The starting design is a nanobody that sits against chloroplastic FAD synthetase 1 (RIBF1) of Arabidopsis thaliana, mainly through its CDR3 loop. All structures and binding changes here are a computational model's predictions, not observations.

Target: AEGLSPVAGGIVALGKFDALHIGHRELAIQAARIGTPYLLSFVGLAEVLGWKPRAPIVAKCDRKRVLSSWASYCGNIAPVEFEIEFASVRHLNPQQFVEKLSRELRVCGVVAGENYRFGYRASGDASELVRLCKDFGISAYIINSVMDKNQVSVNTEEEDSKSKERGQVSSTRVRHALAAGDVRYVTELLGRPHRVISRTRTQDLTSKRGRISLQTSSLLNLPPGNGVYKACSLIVGDKHPISCKVIVDTSNLYIETEEERFHNSDESQEFQLLGIEFG

Starting binder: ELQLVESGGGLVQAGGSLTVSCAASGFTFSDYAMGWSRQAPGKERELVAAITYGGSTYYADTVKGRFTISRDNAKNTLYLQMNSLKPEDTAMYYCAAGPSYWGYDLSDDFDYWGQGTQVTVSG

Structure prediction before any mutation:
Amino acid sequence: AEGLSPVAGGIVALGKFDALHIGHRELAIQAARIGTPYLLSFVGLAEVLGWKPRAPIVAKCDRKRVLSSWASYCGNIAPVEFEIEFASVRHLNPQQFVEKLSRELRVCGVVAGENYRFGYRASGDASELVRLCKDFGISAYIINSVMDKNQVSVNTEEEDSKSKERGQVSSTRVRHALAAGDVRYVTELLGRPHRVISRTRTQDLTSKRGRISLQTSSLLNLPPGNGVYKACSLIVGDKHPISCKVIVDTSNLYIETEEERFHNSDESQEFQLLGIEFG
Amino acid sequence: ELQLVESGGGLVQAGGSLTVSCAASGFTFSDYAMGWSRQAPGKERELVAAITYGGSTYYADTVKGRFTISRDNAKNTLYLQMNSLKPEDTAMYYCAAGPSYWGYDLSDDFDYWGQGTQVTVSG
Repeated sequence: AEGLSPVAGGIVALGKFDALHIGHRELAIQAARIGTPYLLSFVGLAEVLGWKPRAPIVAKCDRKRVLSSWASYCGNIAPVEFEIEFASVRHLNPQQFVEKLSRELRVCGVVAGENYRFGYRASGDASELVRLCKDFGISAYIINSVMDKNQVSVNTEEEDSKSKERGQVSSTRVRHALAAGDVRYVTELLGRPHRVISRTRTQDLTSKRGRISLQTSSLLNLPPGNGVYKACSLIVGDKHPISCKVIVDTSNLYIETEEERFHNSDESQEFQLLGIEFG
Repeated sequence: ELQLVESGGGLVQAGGSLTVSCAASGFTFSDYAMGWSRQAPGKERELVAAITYGGSTYYADTVKGRFTISRDNAKNTLYLQMNSLKPEDTAMYYCAAGPSYWGYDLSDDFDYWGQGTQVTVSG
């Protein structure tokens, strides 16, 4: 039996791709320069580890849109995400994981960041990934971290080097910026406006005096911190974005717009997906 | 419930040394990478150091050679030894925990955070 995996012959980017930030995008770009780009993601970690799951940075239903937007960076081929259940790999040592990549998934190559760790208890690092991949006949490429803007005057003294030290782009940094309500900075880190998805009852989409009220519990991904966001867009189905103001508090999200009616194909569905872009 | 409690912060003179620690409870310590991040007023939070259960480490370039991260897995305690301290090391230092063992750039993402301990370097 020669069944091929969905990623066979491809170049897989390895990482935890919660944010799909510009550092993650760089891994996909480098994979695309070598071959057909994939992102290899793990799912189910919180359940296996017995901890409270975090709201994702990118809603699962929105990930394909984000990856499609990377096509222009990737030779007009949008990278495709392949998910592995964490429970199925959690106890593999580094060699067993690379063997799985080579013999089961049949990948041609991998791309990983310089601080990548893998295998049981993170016993494998980037240099071991390269060594093991060579042993199993697949290519490995280690990519430098993407740094958060190092804009420093060329003729400045060493004291100005502190302004260079914003560090690398990371999912933690995205989460912290979101919590602070700094949606412009989040846009820089993500390379796109942050989009929050709500699974909203159709009856709640009826504007009352130009205001829609949603519970934060209906959100599928992480909103920005409490505050007022004046330059937002509301996305309903395939329609053009509607300019709006969004007010976020602990329990509710209020969307204010001058349009009083919202329609989604005129069908009587109980729930609809609503997109809210910040910034 | 998972708890991360930092201690050991304080005021120190430039060129001096300080060790901060983090007591962890409420989880299986070996399932987590541990790390230290810092945040100075008006700056973004910066991952300073991280360490896996087996001792593999990450250090930010700004502290490499001066700071040492370590963990005592028997006591569920994380340490950061900070030597040759500079005024720019002044920050709130936060203990962090995250899953470290699969598909994880050690510098990219941490899930849990403590309340922090203040380190102030004068001079």

Numbering runs sequentially along each chain, not by an antibody scheme. In CDR3, W102 lies among target F42, F86, V89, L92, F97 and F118. Backbone hydrogen bonds join the loop to target K16, N115 and R117, while binder D109 and D111 form salt bridges with target K16 and R54. CDR1 touches target W51, and CDR2 rests against target R117, R121 and A122.

## Mutant 1

Problem: Is the G98K/Y104E mutant predicted to bind more strongly than the start?

Solution: No, it is predicted to bind more weakly, so the start remains the running best. Binder Y104 makes a backbone hydrogen bond with target R117; E104 loses it and leans on target K16. Binder D108 also loses hydrogen bonds to target H21 and H24. Position 98 has no lasting contact either way. Glutamate may unsettle the loop, but neither change is tested alone.

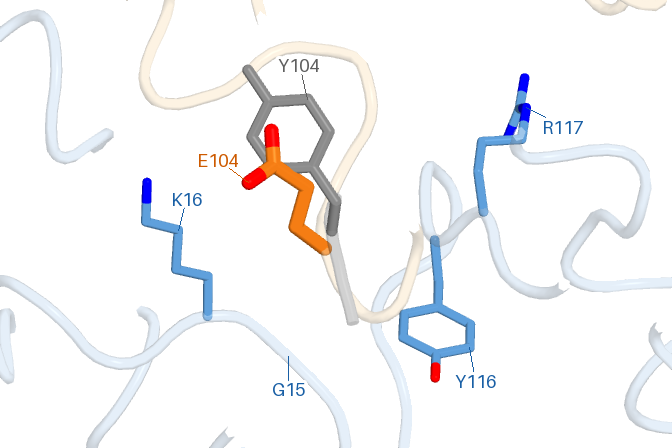
Y104E beside target K16 and R117, with the old side chain gray, the new one orange and target residues blue. These views use one predicted model apiece and draw its polar contacts as dashes; some don't hold up in repeat predictions, and the text doesn't count them.

## Mutant 2

Problem: Tell me whether G98K/S100D/Y104F gains or loses predicted affinity.

Solution: It loses predicted affinity and is dropped. Binder F104 keeps the backbone bond with target R117 and adds packing against K16 and L45, while binder position 100 stays at the fringe. Elsewhere, binder W102 loses its hydrogen bond to target V89, and binder Y32 leaves target W51. Such losses may outweigh the new packing.

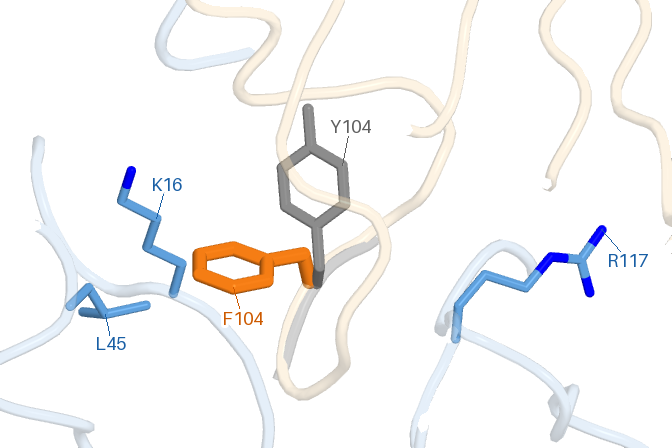
Y104F with target K16, L45 and R117.

## Mutant 3

Problem: I'm deciding whether to order S30Q/T52I/W102E/D105H. Is it expected to bind better or worse than the running best?

Solution: Far worse, by prediction, and it is discarded. The binder cannot be placed reliably, so its new contacts are unknown. The likeliest cause is W102E, which offers a small, charged side chain to a largely hydrophobic pocket. The other changes may contribute, since binder T52 and D105 originally touch target A122 and N115.

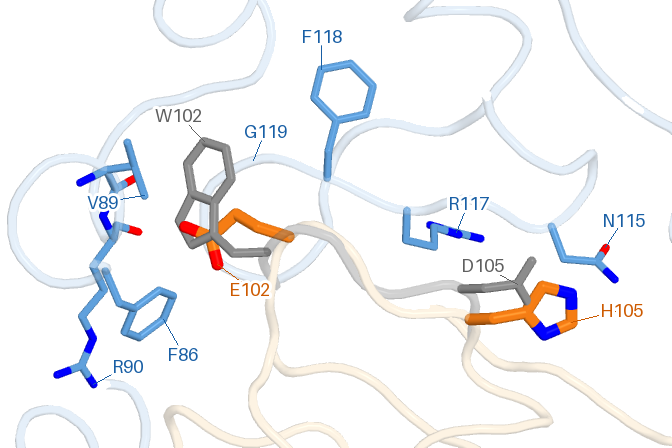
W102E and D105H with target F86, V89, N115 and F118.

## Mutant 4

Problem: Could you tell me whether Y53S/G98K/Y104F/D111E loses or gains predicted affinity relative to the running best?

Solution: It gains slightly in predicted affinity and becomes the running best. Binder S53 replaces tyrosine's packing on target R121 with a hydrogen bond to its backbone, and binder T52, G54 and Y101 gain bonds to the same stretch. F104, lacking tyrosine's hydroxyl, settles against target G15, K16, F42 and L45. Binder E111 keeps the salt bridge to target R54 but not K16. G98K and Y104F also occur in the weaker mutant 2, so the difference may come from the smaller residue at 53, from E111 or from omitting S100D.

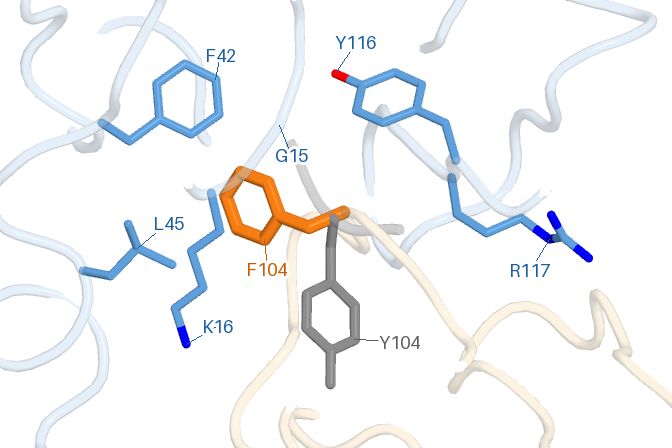
Y104F with target G15, K16, F42 and L45.

## Mutant 5

Problem: Is D108E/E111D predicted to bind the target more strongly?

Solution: No, modelled binding is weaker, and the running best stands. Binder D108 hydrogen-bonds to target S170, S171 and T172 at the start of a helix, a natural site for a short carboxylate. The longer E108 merely rests against S170, which may explain the drop in this setting. Binder D111 retains the salt bridge to target R54.

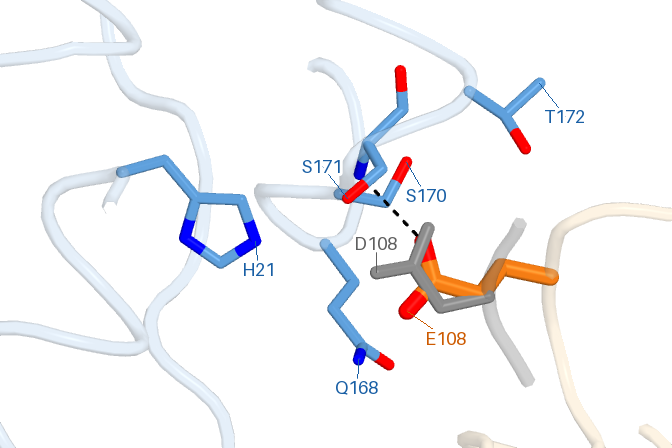
D108E with target S170, S171 and T172.

## Mutant 6

Problem: Tell me whether D105Q gains or loses predicted affinity.

Solution: Neither; predicted affinity is about the same, and the change is not kept. Binder D105 only grazes target N115 and Q168, whereas Q105 hydrogen-bonds to the backbone of target N115 and Y116. Binder Y101, however, loses contacts with target Y120 and R121, perhaps cancelling the benefit.

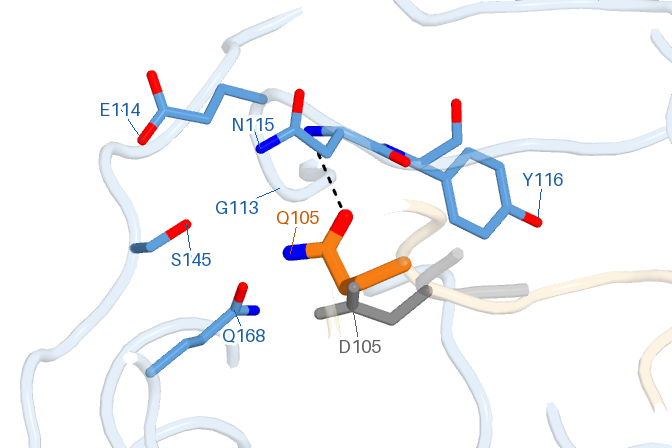
D105Q with target G113, N115 and Y116.

## Mutant 7

Problem: I'm considering ordering D31Y/A33T/E111D. Should I expect better or worse binding than the running best?

Solution: Neither, it is predicted to be about the same and is set aside. Binder D31 brushes target L49 and W51, but neither Y31 nor T33 finds a steady partner. Either acid at binder position 111 pairs with target R54, so its length seems to matter little.

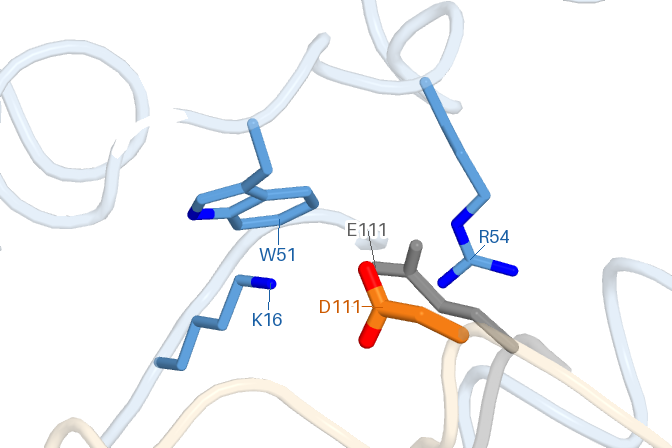
E111D with target K16, W51 and R54.

## Mutant 8

Problem: Could you say whether S30D/L106V loses or gains computed affinity?

Solution: It gains computed affinity, and both changes carry forward. Binder V106 keeps leucine's backbone bond with target N115 and packing on R117, and adds packing on N115. Binder D30, like serine, only skims target R121, though their opposite charges may attract. These small contact differences do not fully explain the gain.

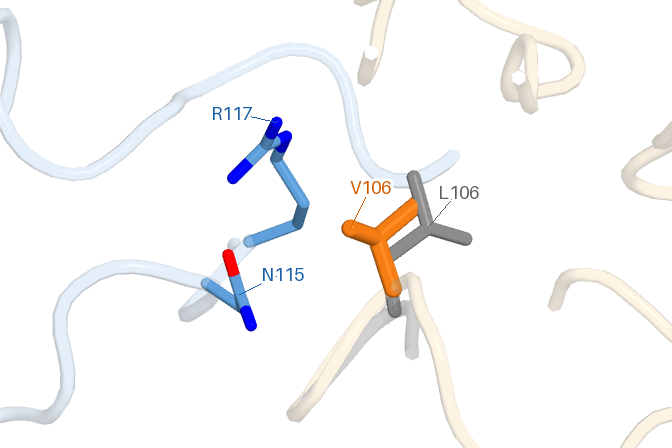
L106V with target N115 and R117.

## Mutant 9

Problem: Is D30W/T52Y/W102N/V106S predicted to bind more strongly?

Solution: No, it is predicted to bind far more weakly and is rejected. No dependable binding arrangement emerges. Small, polar asparagine probably cannot replace binder W102 among target F42, F86 and F97, echoing mutant 3. Both mutants also enlarge binder T52, beside target A122, so the tryptophan's role is not isolated.

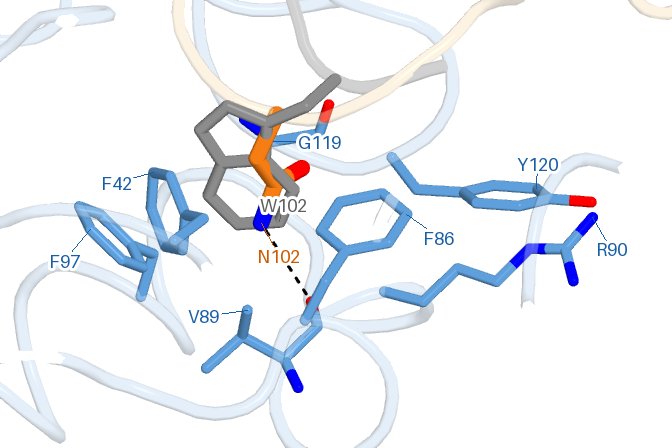
W102N with target F42, F86, V89 and F97.

## Mutant 10

Problem: Tell me whether P99Y/S100V/D108R gains or loses predicted affinity.

Solution: It loses a great deal of predicted affinity and is not kept. Its position on the target is uncertain. Arginine puts a long, positive side chain where binder D108 accepts hydrogen bonds from target S171 and T172. Replacing binder P99, which rests on target W51, may also reshape CDR3. Either could be responsible.

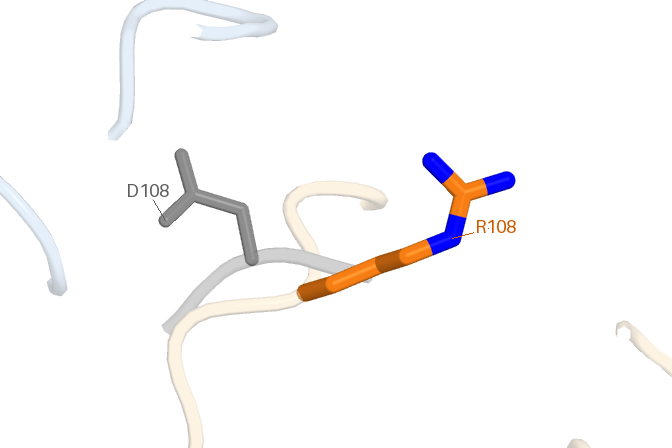
D108R, with the earlier binder overlaid on the mutant's pose.

## Mutant 11

Problem: Before I order D31Y/G35S/D108E/E111D, is it expected to bind better or worse than the running best?

Solution: Better; predicted binding improves, making this the running best. Binder Y31 now lies against target L49 and W51, a hydrophobic patch suited to a ring, and binder Y32 regains W51. Binder D111 keeps target R54 and adds a hydrogen bond to T172. Binder S35 has no stable contact, and E108 again gives up aspartate's hydrogen bonds. D108E/E111D fares worse in mutant 5, and D31Y brings no evident gain in mutant 7, so the benefit seems to depend on the combination or its background.

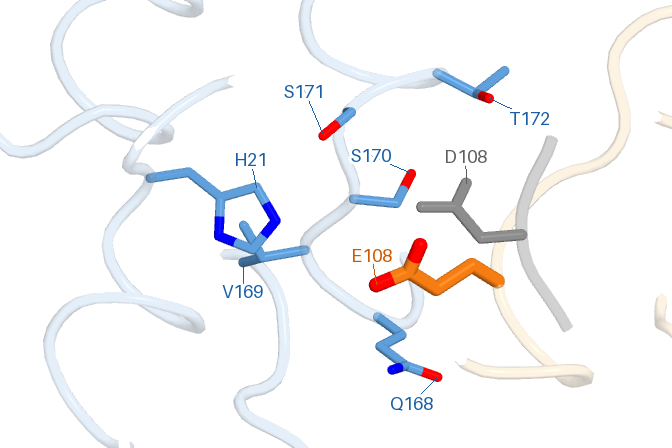
D108E with target Q168, S170, S171 and T172.

## Mutant 12

Problem: Please tell me whether K98Q/V106I loses or gains predicted affinity relative to the running best.

Solution: Neither gain nor loss is predicted, so nothing carries forward. Binder I106 reproduces valine's contacts with target N115 and R117. Binder Q98 replaces a lysine with no regular partner and makes only glancing contact with target R54 and T172.

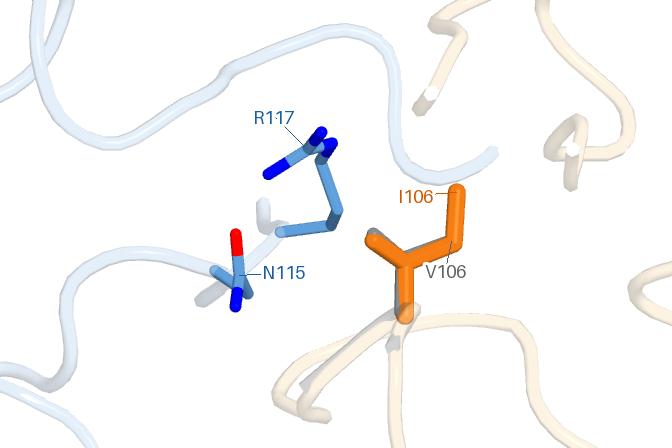
V106I with target N115 and R117.

## Mutant 13

Problem: Is D30Y/T57Y predicted to bind more strongly?

Solution: No, computed binding is weaker, and the running best stays. By now binder D30 forms a salt bridge with target R121. Y30 substitutes a hydrogen bond and packing, while binder S53 loses its bond to that arginine's backbone. Binder position 57 holds target R117 through its backbone either way, so the lost charge pair is a plausible cause.

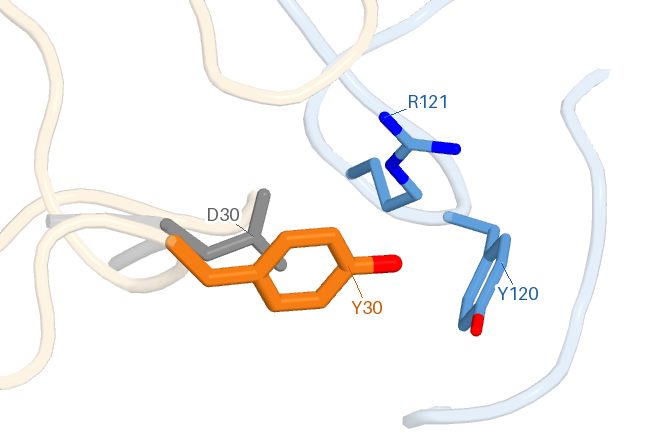
D30Y with target Y120 and R121.

## Mutant 14

Problem: Tell me whether T28D/V106I gains or loses predicted affinity.

Solution: Neither; predicted affinity is essentially unchanged, and the mutant is set aside. Binder position 28 has no persistent contact before or after, and I106 again behaves much like valine against target N115 and R117.

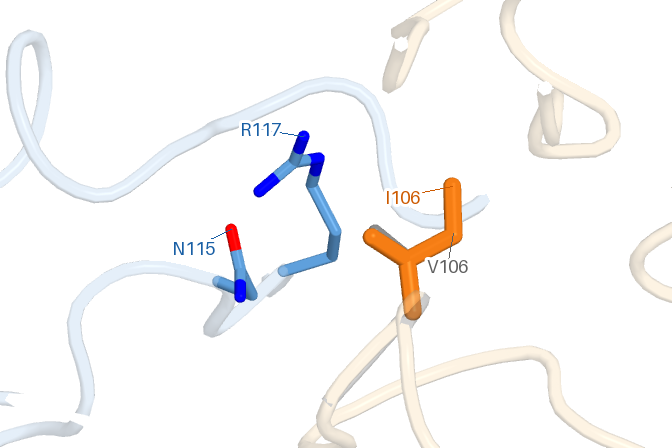
V106I beside target N115 and R117.

## What this target wants

The overall best is mutant 11, predicted to bind far better than the start, with a confidently modelled interface. It carries S30D, D31Y, G35S, Y53S, G98K, Y104F, L106V and D108E, with position 111 back to aspartate.

Final binder: ELQLVESGGGLVQAGGSLTVSCAASGFTFDYYAMSWSRQAPGKERELVAAITSGGSTYYADTVKGRFTISRDNAKNTLYLQMNSLKPEDTAMYYCAAKPSYWGFDVSEDFDYWGQGTQVTVSG

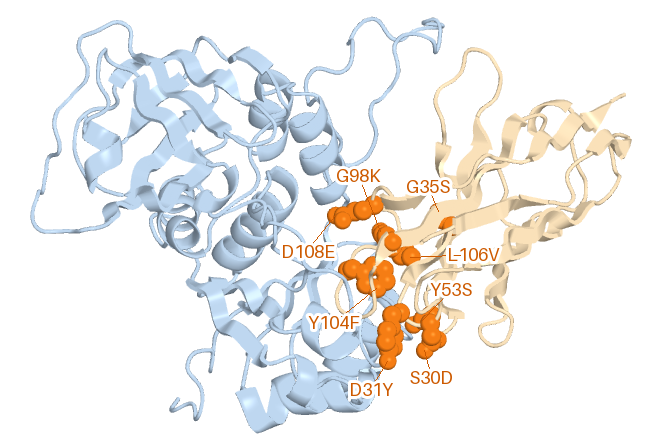
The final complex, with the target pale blue, the binder pale orange and side chains that differ from the start as orange spheres.

The predictions favor a binder with tryptophan at 102 in the hydrophobic pocket, flanked by aromatic Y101 and F104, and a CDR3 backbone bonded to target K16, N115 and R117. Valine or isoleucine suits 106, and either acid at 111 pairs with target R54. Outside CDR3, they favor an acid at 30 for target R121, tyrosine at 31 for target L49 and W51, and small hydroxyl side chains at 52 and 53 for the backbone of target R121 and A122.

They disfavor mutants with a small polar or charged residue at 102, more bulk at 52, glutamate at 104 or arginine at 108, where an acid fits and the preferred length seems to depend on context. These preferences are inferred from grouped changes, so each is best judged alongside its neighbors.